Nanobody variants against Exosporium protein C

A phenylalanine on one strand of Exosporium protein C, from Paenibacillus, marks this binding site, with side chains from the starting nanobody's CDR1 and CDR2 gathered around its ring. All structures and binding outcomes here are computed predictions, and none comes from an assay.

Target sequence: MAFTTGYMTNTRDFGTACSNVVVNLVNEDTVNAATVTIQIFFSLVPDTKIPLYVTSVNVPANSIARRTFFIQGVLAYEVQYNVVAAVPSNVVLSNFGLDQFGNVVQEHRVLQSELTTIAVLSPVS

Starting nanobody: EVQLVESGGGLVQPGGSLRLSCAASGFTFEEIHLIGWVRRAPGKGEELVARILLYNGATSYADSVKGRFTISADISKNTAYLQMNSLRVEDTAVYYCARLLGLTDDGGVEADYWGQGTLVTVSS

Computed backbone of the complex, before any changes:
Amino acid sequence: MAFTTGYMTNTRDFGTACSNVVVNLVNEDTVNAATVTIQIFFSLVPDTKIPLYVTSVNVPANSIARRTFFIQGVLAYEVQYNVVAAVPSNVVLSNFGLDQFGNVVQEHRVLQSELTTIAVLSPVS
Amino acid sequence: EVQLVESGGGLVQPGGSLRLSCAASGFTFEEIHLIGWVRRAPGKGEELVARILLYNGATSYADSVKGRFTISADISKNTAYLQMNSLRVEDTAVYYCARLLGLTDDGGVEADYWGQGTLVTVSS
């Protein structure tokens, strides 16, 4: 089961808003582990989507996992997820943008209810 | 095959300088987005020292090395560099070049390609 944040603008008047994205993965399944694939993309040119990060995370039953990704100077980004689990709806995803001081940038919060379901992850090279 | 090869390590006195190199082969820097330097001292865990996002040149440093170390890259030479100035005894470690994927919960480093390491020894 795959999801996207859509393309998130990271610009400010000068520089960028977020230097890092923190991904939180919560497995509410009491029995089964889940595997979450995380892909972060940005575009350098029109009509091109380039993978910046690609990784997979095993989240044990009743557990959380957290990953932090460096995005300093990235003008826009997309976070995609693929969930492999016995019951994919028991995996709760969120991501937060952090500024260079480690403070949460409220406009860069994406909760599970704001994610768009997609058929499949975008291809990686 | 994909390789990262470090060079430039050696023995240096406190206050001295070294420049480490990381040459990539089997792929180009257009295929690598994030390069970092990780060090391991005897009896200590891994420390991410510096990283560079190759598409825009953005850098980040560990607090222990800010103002002393500079990471850079020459895309045309498929080579990343770590300039180490004002070296201290505590900088003694094996330095690894890596293609970084991210950080884990425990502050560990996630990477899919690693070099073999180059030893830096700082002593009188």

Numbering runs sequentially along each chain, not by an antibody scheme. The phenylalanine is the target's Phe70, and the binder meets it with Leu34, Arg51, Leu53, Ala58 and Ser60. CDR2 also reaches the target's loop residues Leu44, Gln72 and Gly73, while CDR3 lies along the target strand from Arg66 to Thr68. Each variant is built on the best design so far, called the parent, and compared with it.

E110F replaces the binder's Glu110, a CDR3 residue that forms a salt bridge with the target's Arg67. Versus the parent, the E110F variant is probably the weaker binder. No reliable pose emerges, so the new contacts are unknown. A bulky aromatic ring may sit poorly where a flexible, polar side chain meets the arginine. Glu110 stays.

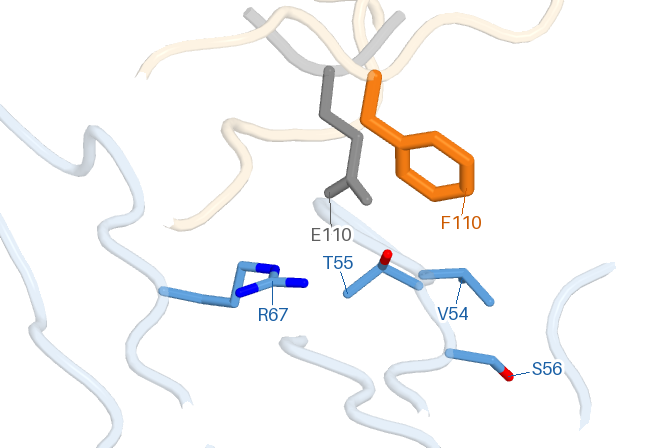
E110F, with the old side chain in gray, the new one in orange, and target residues Val54, Thr55, Ser56 and Arg67 in blue. Only one of the repeated predictions is pictured each time, with dashes for its possible hydrogen bonds; a bond that most other predictions lack is treated as absent in the text.

L103N and E110Y come together in CDR3. In the parent, Leu103 makes a main-chain hydrogen bond with the backbone of the target's Thr68, and Glu110 pairs with the target's Arg67. With these replacements, predicted binding weakens. The variant cannot be placed on the target with confidence, and this comparison cannot divide the loss between the two changes. Neither is kept.

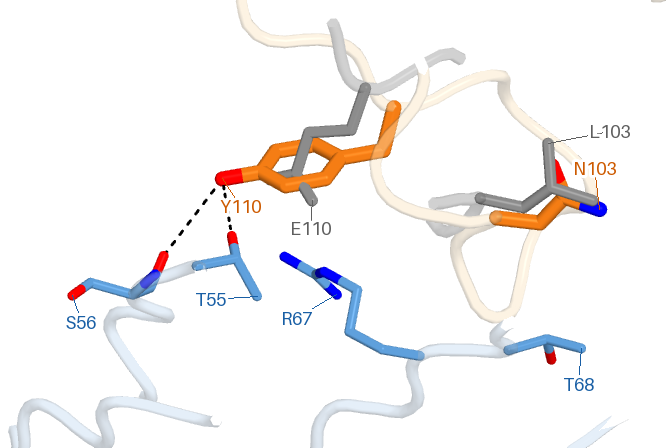
L103N and E110Y beside target residues Thr55, Ser56, Arg67 and Thr68.

L53F enlarges the binder's Leu53, which rests against the target's Phe70 from CDR2. Carrying L53F, the binder forms a modelled interaction that is weaker than the parent's. Its position on the target is uncertain. Two aromatic rings can pack well, but the space around Phe70 is already shared with other binder side chains and may not admit a larger one. Leucine is retained.

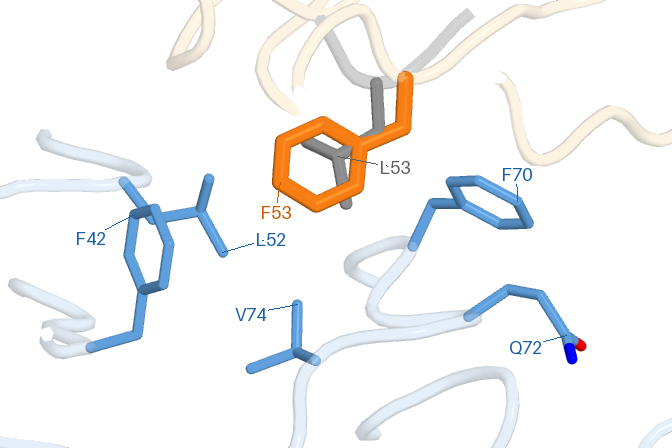
L53F with target residues Phe42, Leu52, Phe70, Gln72 and Val74.

H33I is combined with E110Y. The binder's His33, in CDR1, has no consistent contact with the target, whereas its Glu110 holds the salt bridge to Arg67. Versus the parent, this variant is probably a far weaker binder. There is no dependable structure to inspect, and the pair alone says little about H33I itself. The parent is unchanged.

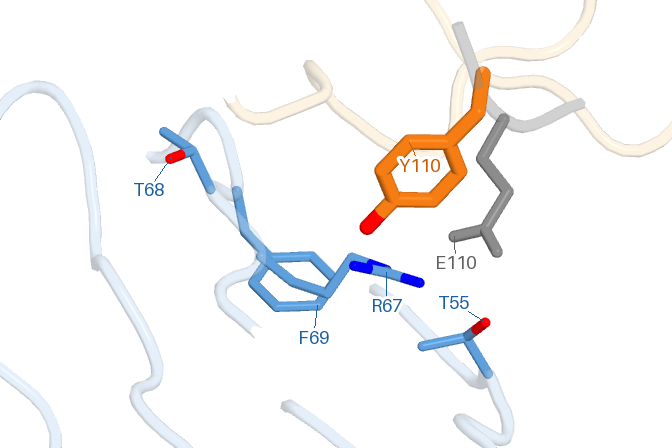
E110Y with target residues Thr55, Arg67, Thr68 and Phe69.

N56D turns an amide in CDR2 into a carboxylate. The binder's Asn56 hydrogen bonds to the target backbone at Gln72 and Gly73 and lies against Gly73. With N56D, computed binding weakens sharply, and no convincing pose remains. Aspartate has nearly the same shape as asparagine but lacks its hydrogen-bond donor, so a plausible cause is a negative charge facing backbone carbonyls that the amide could satisfy. Asn56 stays.

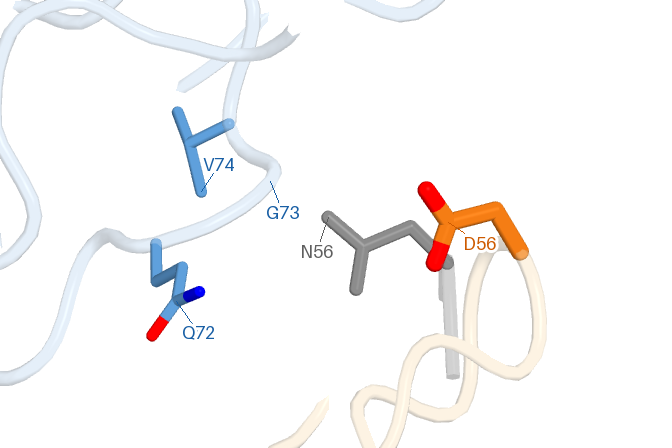
N56D next to target residues Gln72, Gly73 and Val74.

E110Y now appears alone, removing the binder glutamate that pairs with the target's Arg67. Carrying E110Y, the binder is predicted to interact far more weakly than the parent, and the replacement is dropped. The pose is unresolved, but tyrosine and phenylalanine together suggest that this position dislikes large rings. E110Y could therefore account for the losses in both double variants, although nothing explains why the loss is milder alongside L103N.

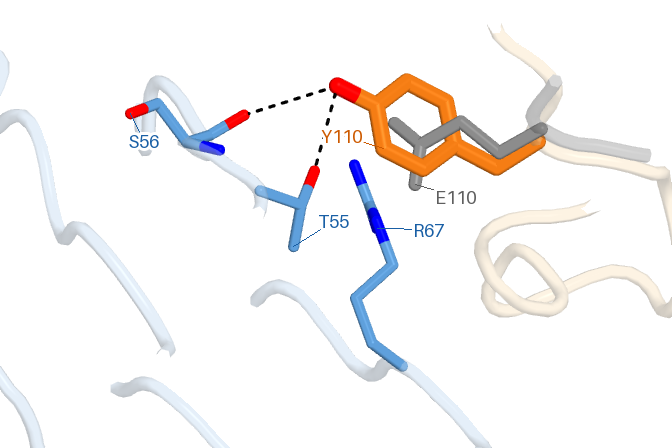
E110Y near target residues Thr55, Ser56 and Arg67.

E110Q keeps the length of the binder's Glu110 but removes the charge behind its salt bridge to the target's Arg67. Versus the parent, the E110Q variant is probably an equally good binder. The glutamine only grazes the target's Thr55 and Arg67. The salt bridge thus seems dispensable, and the aromatic replacements more likely suffer from their bulk or shape than from lost charge. With no gain, the parent keeps glutamate.

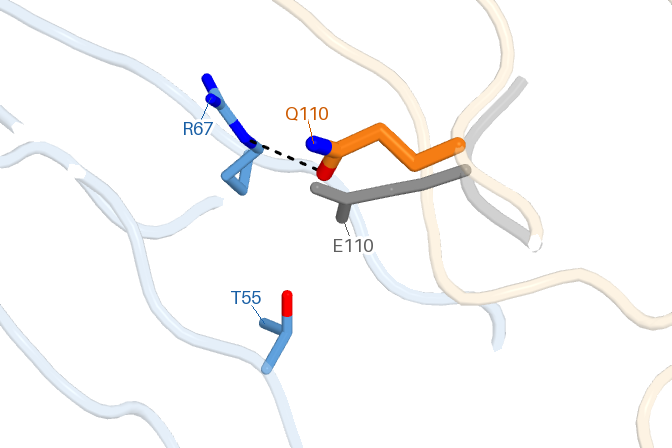
E110Q with target residues Thr55 and Arg67.

A58Q lengthens the binder's Ala58, a CDR2 residue tucked against the target's Phe70 and Gln72. With A58Q, binding is expected to weaken. The model settles on no trustworthy arrangement, but a spot that suits a methyl group may simply lack room for a long polar side chain. Alanine is retained.

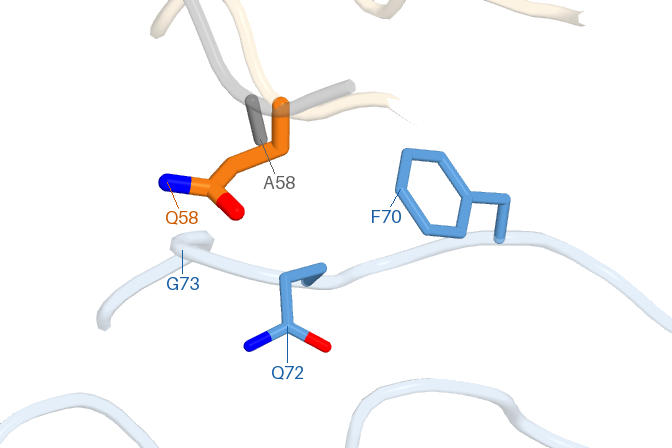
A58Q beside target residues Phe70, Gln72 and Gly73.

I32N puts a polar amide in place of the binder's Ile32, a CDR1 residue with no lasting target contact. Carrying I32N, the binder forms a predicted interaction far stronger than the parent's. Asn32 nestles against the target's Phe42, Ile50 and Leu52 and hydrogen bonds to the backbone of its Pro51. The side chains of this patch are hydrophobic, but its main chain offers a polar partner, and a compact amide probably gains by reaching that partner while fitting among the rest. This variant becomes the parent.

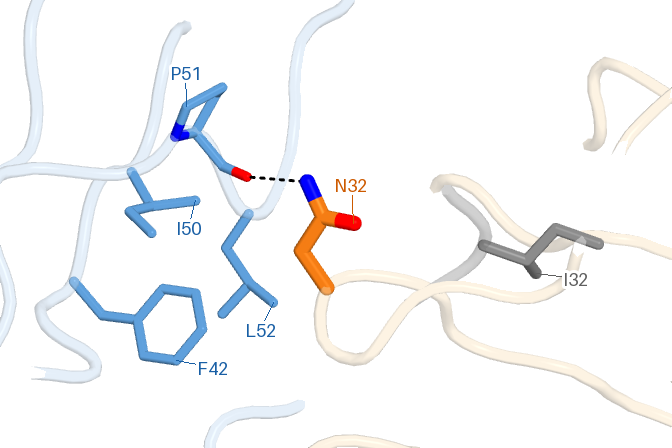
I32N, with the old binder laid onto the new pose, among target residues Phe42, Ile50, Pro51 and Leu52.

N32V and L53V place valine in both CDR1 and CDR2. The parent's Asn32 has the packing and backbone bond just described, and its Leu53 touches the target's Phe70. Versus the parent, the double variant is probably much the weaker binder, and it has no well-defined pose. Valine cannot make a side-chain hydrogen bond at position 32 and may fall short of Phe70 at position 53, but these effects cannot be separated. Neither replacement is carried forward.

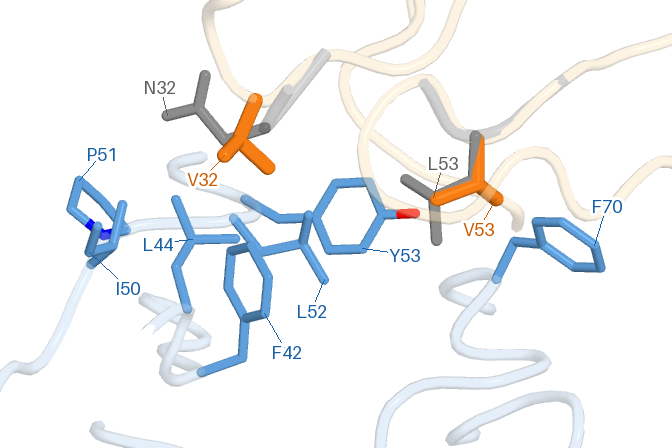
N32V and L53V, with the variant laid onto the earlier design's pose, near target residues Phe42, Leu44, Ile50, Pro51, Leu52, Tyr53 and Phe70.

N32W changes only the binder's Asn32, which contacts the target's Phe42, Ile50, Leu52 and Pro51 backbone. With N32W, modelled binding weakens greatly. The indole's contacts cannot be assigned reliably. Although tryptophan is chemically compatible with a hydrophobic patch, it is probably too large to reproduce the amide's fit and hydrogen-bond geometry. Asn32 stays.

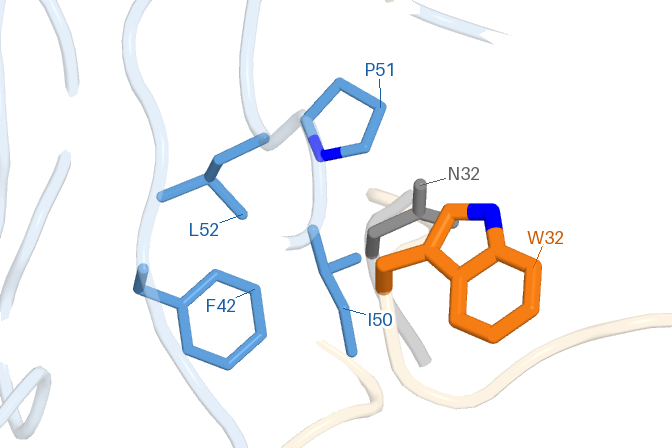
N32W with target residues Phe42, Ile50, Pro51 and Leu52.

Y55L in CDR2 is paired with L100I in CDR3. In the parent, Tyr55 lies against the target's Phe42, Leu44 and Val74, while Leu100 just brushes the target's Tyr53. Carrying both, the binder forms a computed interaction that is stronger than the parent's. Leu55 rests on Phe42, and Ile100 remains in marginal contact with Tyr53. These contacts do not explain the gain, and neither replacement can be credited alone. Both pass into the new parent.

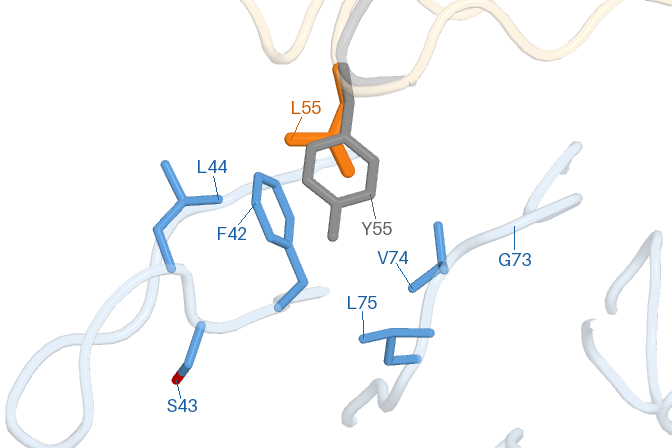
Y55L among target residues Phe42, Ser43, Leu44, Gly73, Val74 and Leu75.

G102A adds a methyl group to the binder's Gly102, which in CDR3 only skims the target's Thr68 and Phe69. Versus the parent, the G102A variant is probably the stronger binder. Ala102 sits against the target's Arg67 and Phe69. The methyl likely fills a small gap, and replacing glycine may also steady the loop where it runs along the target strand. This variant becomes the parent.

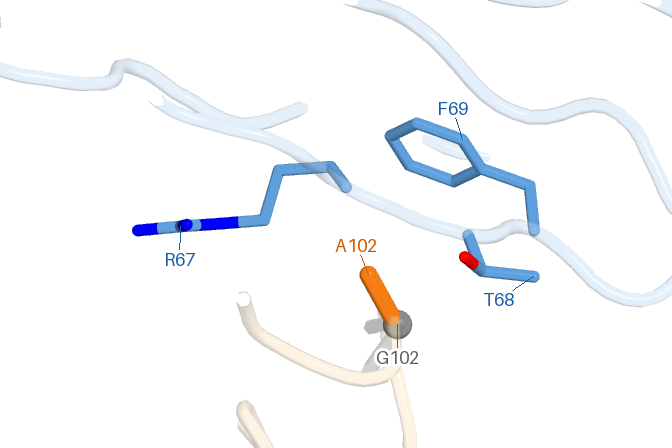
G102A with target residues Arg67, Thr68 and Phe69.

A102T adds a branch and a hydroxyl to the binder's Ala102, which touches the target's Arg67 and Phe69. With A102T, predicted binding holds about steady. Threonine keeps those contacts and adds a hydrogen bond to the backbone of the target's Thr68. The new bond may only repay the cost of taking the hydroxyl out of water. Alanine is retained.

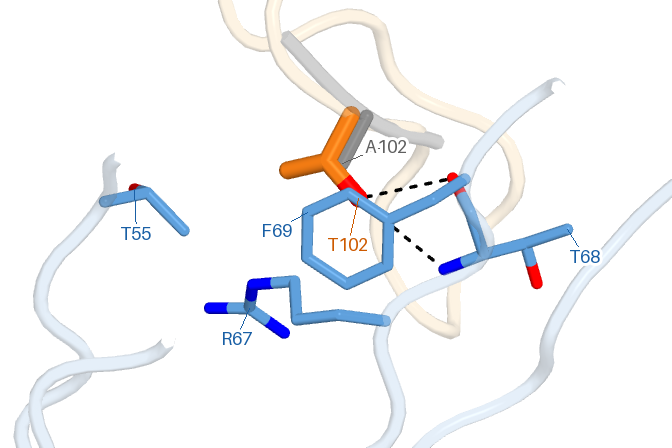
A102T beside target residues Thr55, Arg67, Thr68 and Phe69.

N32S and L34I both alter CDR1. The parent's Asn32 engages the target's Phe42 and Ile50 through Leu52, and its Leu34 spans the target's Tyr53 and Phe70. Carrying the pair, the binder is expected to interact far more weakly than the parent. Ser32 makes only faint contact with Pro51 and Leu52 and lacks the backbone bond, while Ile34 keeps Tyr53 but loses Phe70. Serine may be too short and isoleucine branched in an unsuitable place, and either or both could cause the drop. Neither is kept.

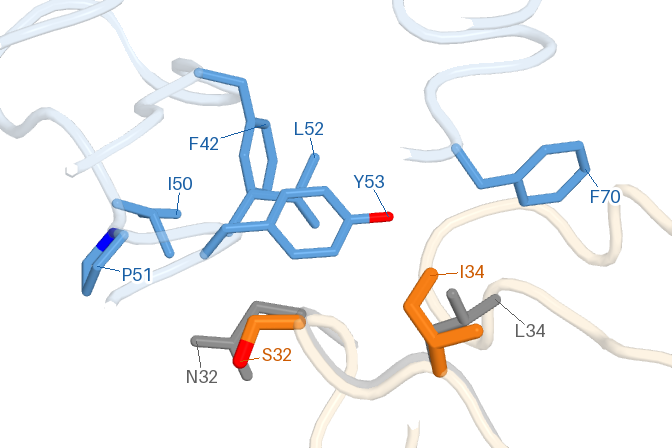
N32S and L34I with target residues Phe42, Ile50, Pro51, Leu52, Tyr53 and Phe70.

L103I swaps the binder's Leu103, whose main chain hydrogen bonds with that of the target's Thr68, for its isomer. Versus the parent, the L103I variant is probably about as good a binder. Ile103 makes the same bond, and since that contact uses only backbone atoms, a conservative side-chain change plausibly matters little. The parent keeps leucine.

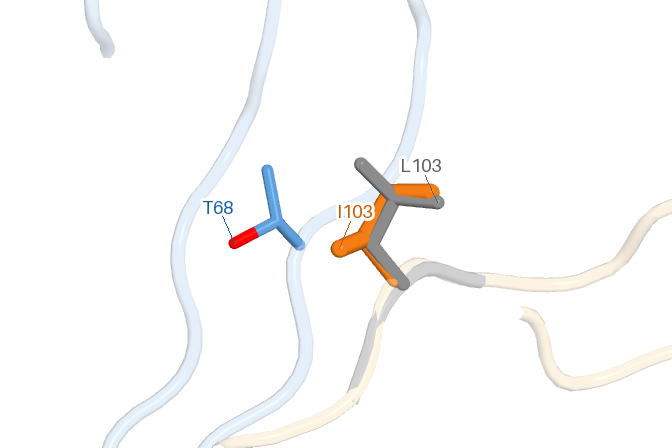
L103I next to target residue Thr68.

N32L gives the binder a nonpolar side chain of similar shape in place of Asn32, which touches the target's Phe42, Ile50 and Leu52 and bonds to its Pro51 backbone. With N32L, computed binding weakens. Leu32 finds no stable contact with the target, and the binder's Asn56 also loses its packing against the target's Gly73. Shape alone seems insufficient: the amide's hydrogen bond may be what seats this residue, with effects that reach CDR2. Asn32 stays.

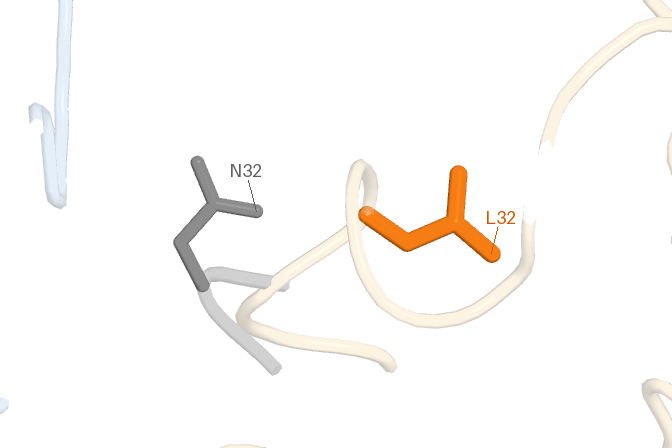
N32L, with the old binder laid onto the new pose and no target residue near enough to be drawn.

The best design of the series carries I32N, Y55L, L100I and G102A. It is predicted to bind far better than the starting nanobody, and its interface is modelled with confidence.

Final sequence: EVQLVESGGGLVQPGGSLRLSCAASGFTFEENHLIGWVRRAPGKGEELVARILLLNGATSYADSVKGRFTISADISKNTAYLQMNSLRVEDTAVYYCARILALTDDGGVEADYWGQGTLVTVSS

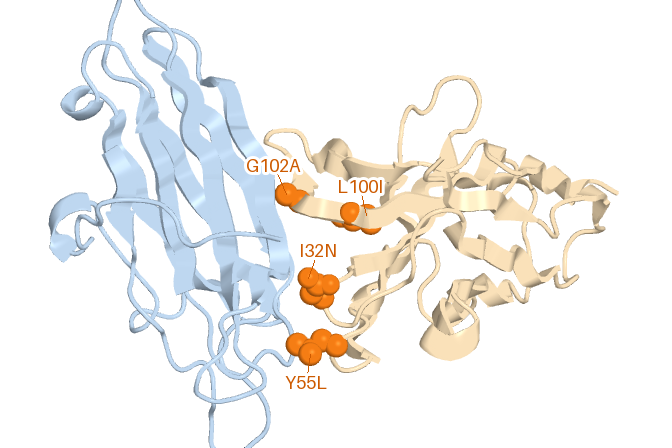
The whole final complex, with the target in pale blue, the binder in pale orange, and side chains that differ from the start as orange spheres.

The predictions favor a binder that meets this target's backbone with small amides. Asparagine at binder position 32 bonds to the target's Pro51 amid Phe42, Ile50 and Leu52, and it outperforms isoleucine, leucine and tryptophan. Valine and serine also fare badly there, though only tested alongside other replacements. Asparagine at binder position 56 serves the target's Gln72 and Gly73 loop, where aspartate is strongly disfavored.

Around the target's Phe70, the predictions favor keeping the binder's Leu34, Leu53 and small Ala58, and avoiding phenylalanine at 53 or glutamine at 58. The binder's Arg51 and Ser60 complete this cluster but are untested. Its Leu55 lies on the target's Phe42 and Leu44 in the final model and is favored as a pair with Ile100.

Along the target strand from Arg66 to Phe69, the predictions favor a small side chain over glycine at binder position 102, with alanine and threonine about equal. Binder position 103 bonds through its main chain and accepts leucine or isoleucine, while the neighboring Thr104 and Asp105, both unvaried, contact the target's Arg67 and Arg66. Binder position 110, near the target's Thr55 and Arg67, does best with a flexible polar side chain, either glutamate or glutamine, and aromatic rings there are to be avoided.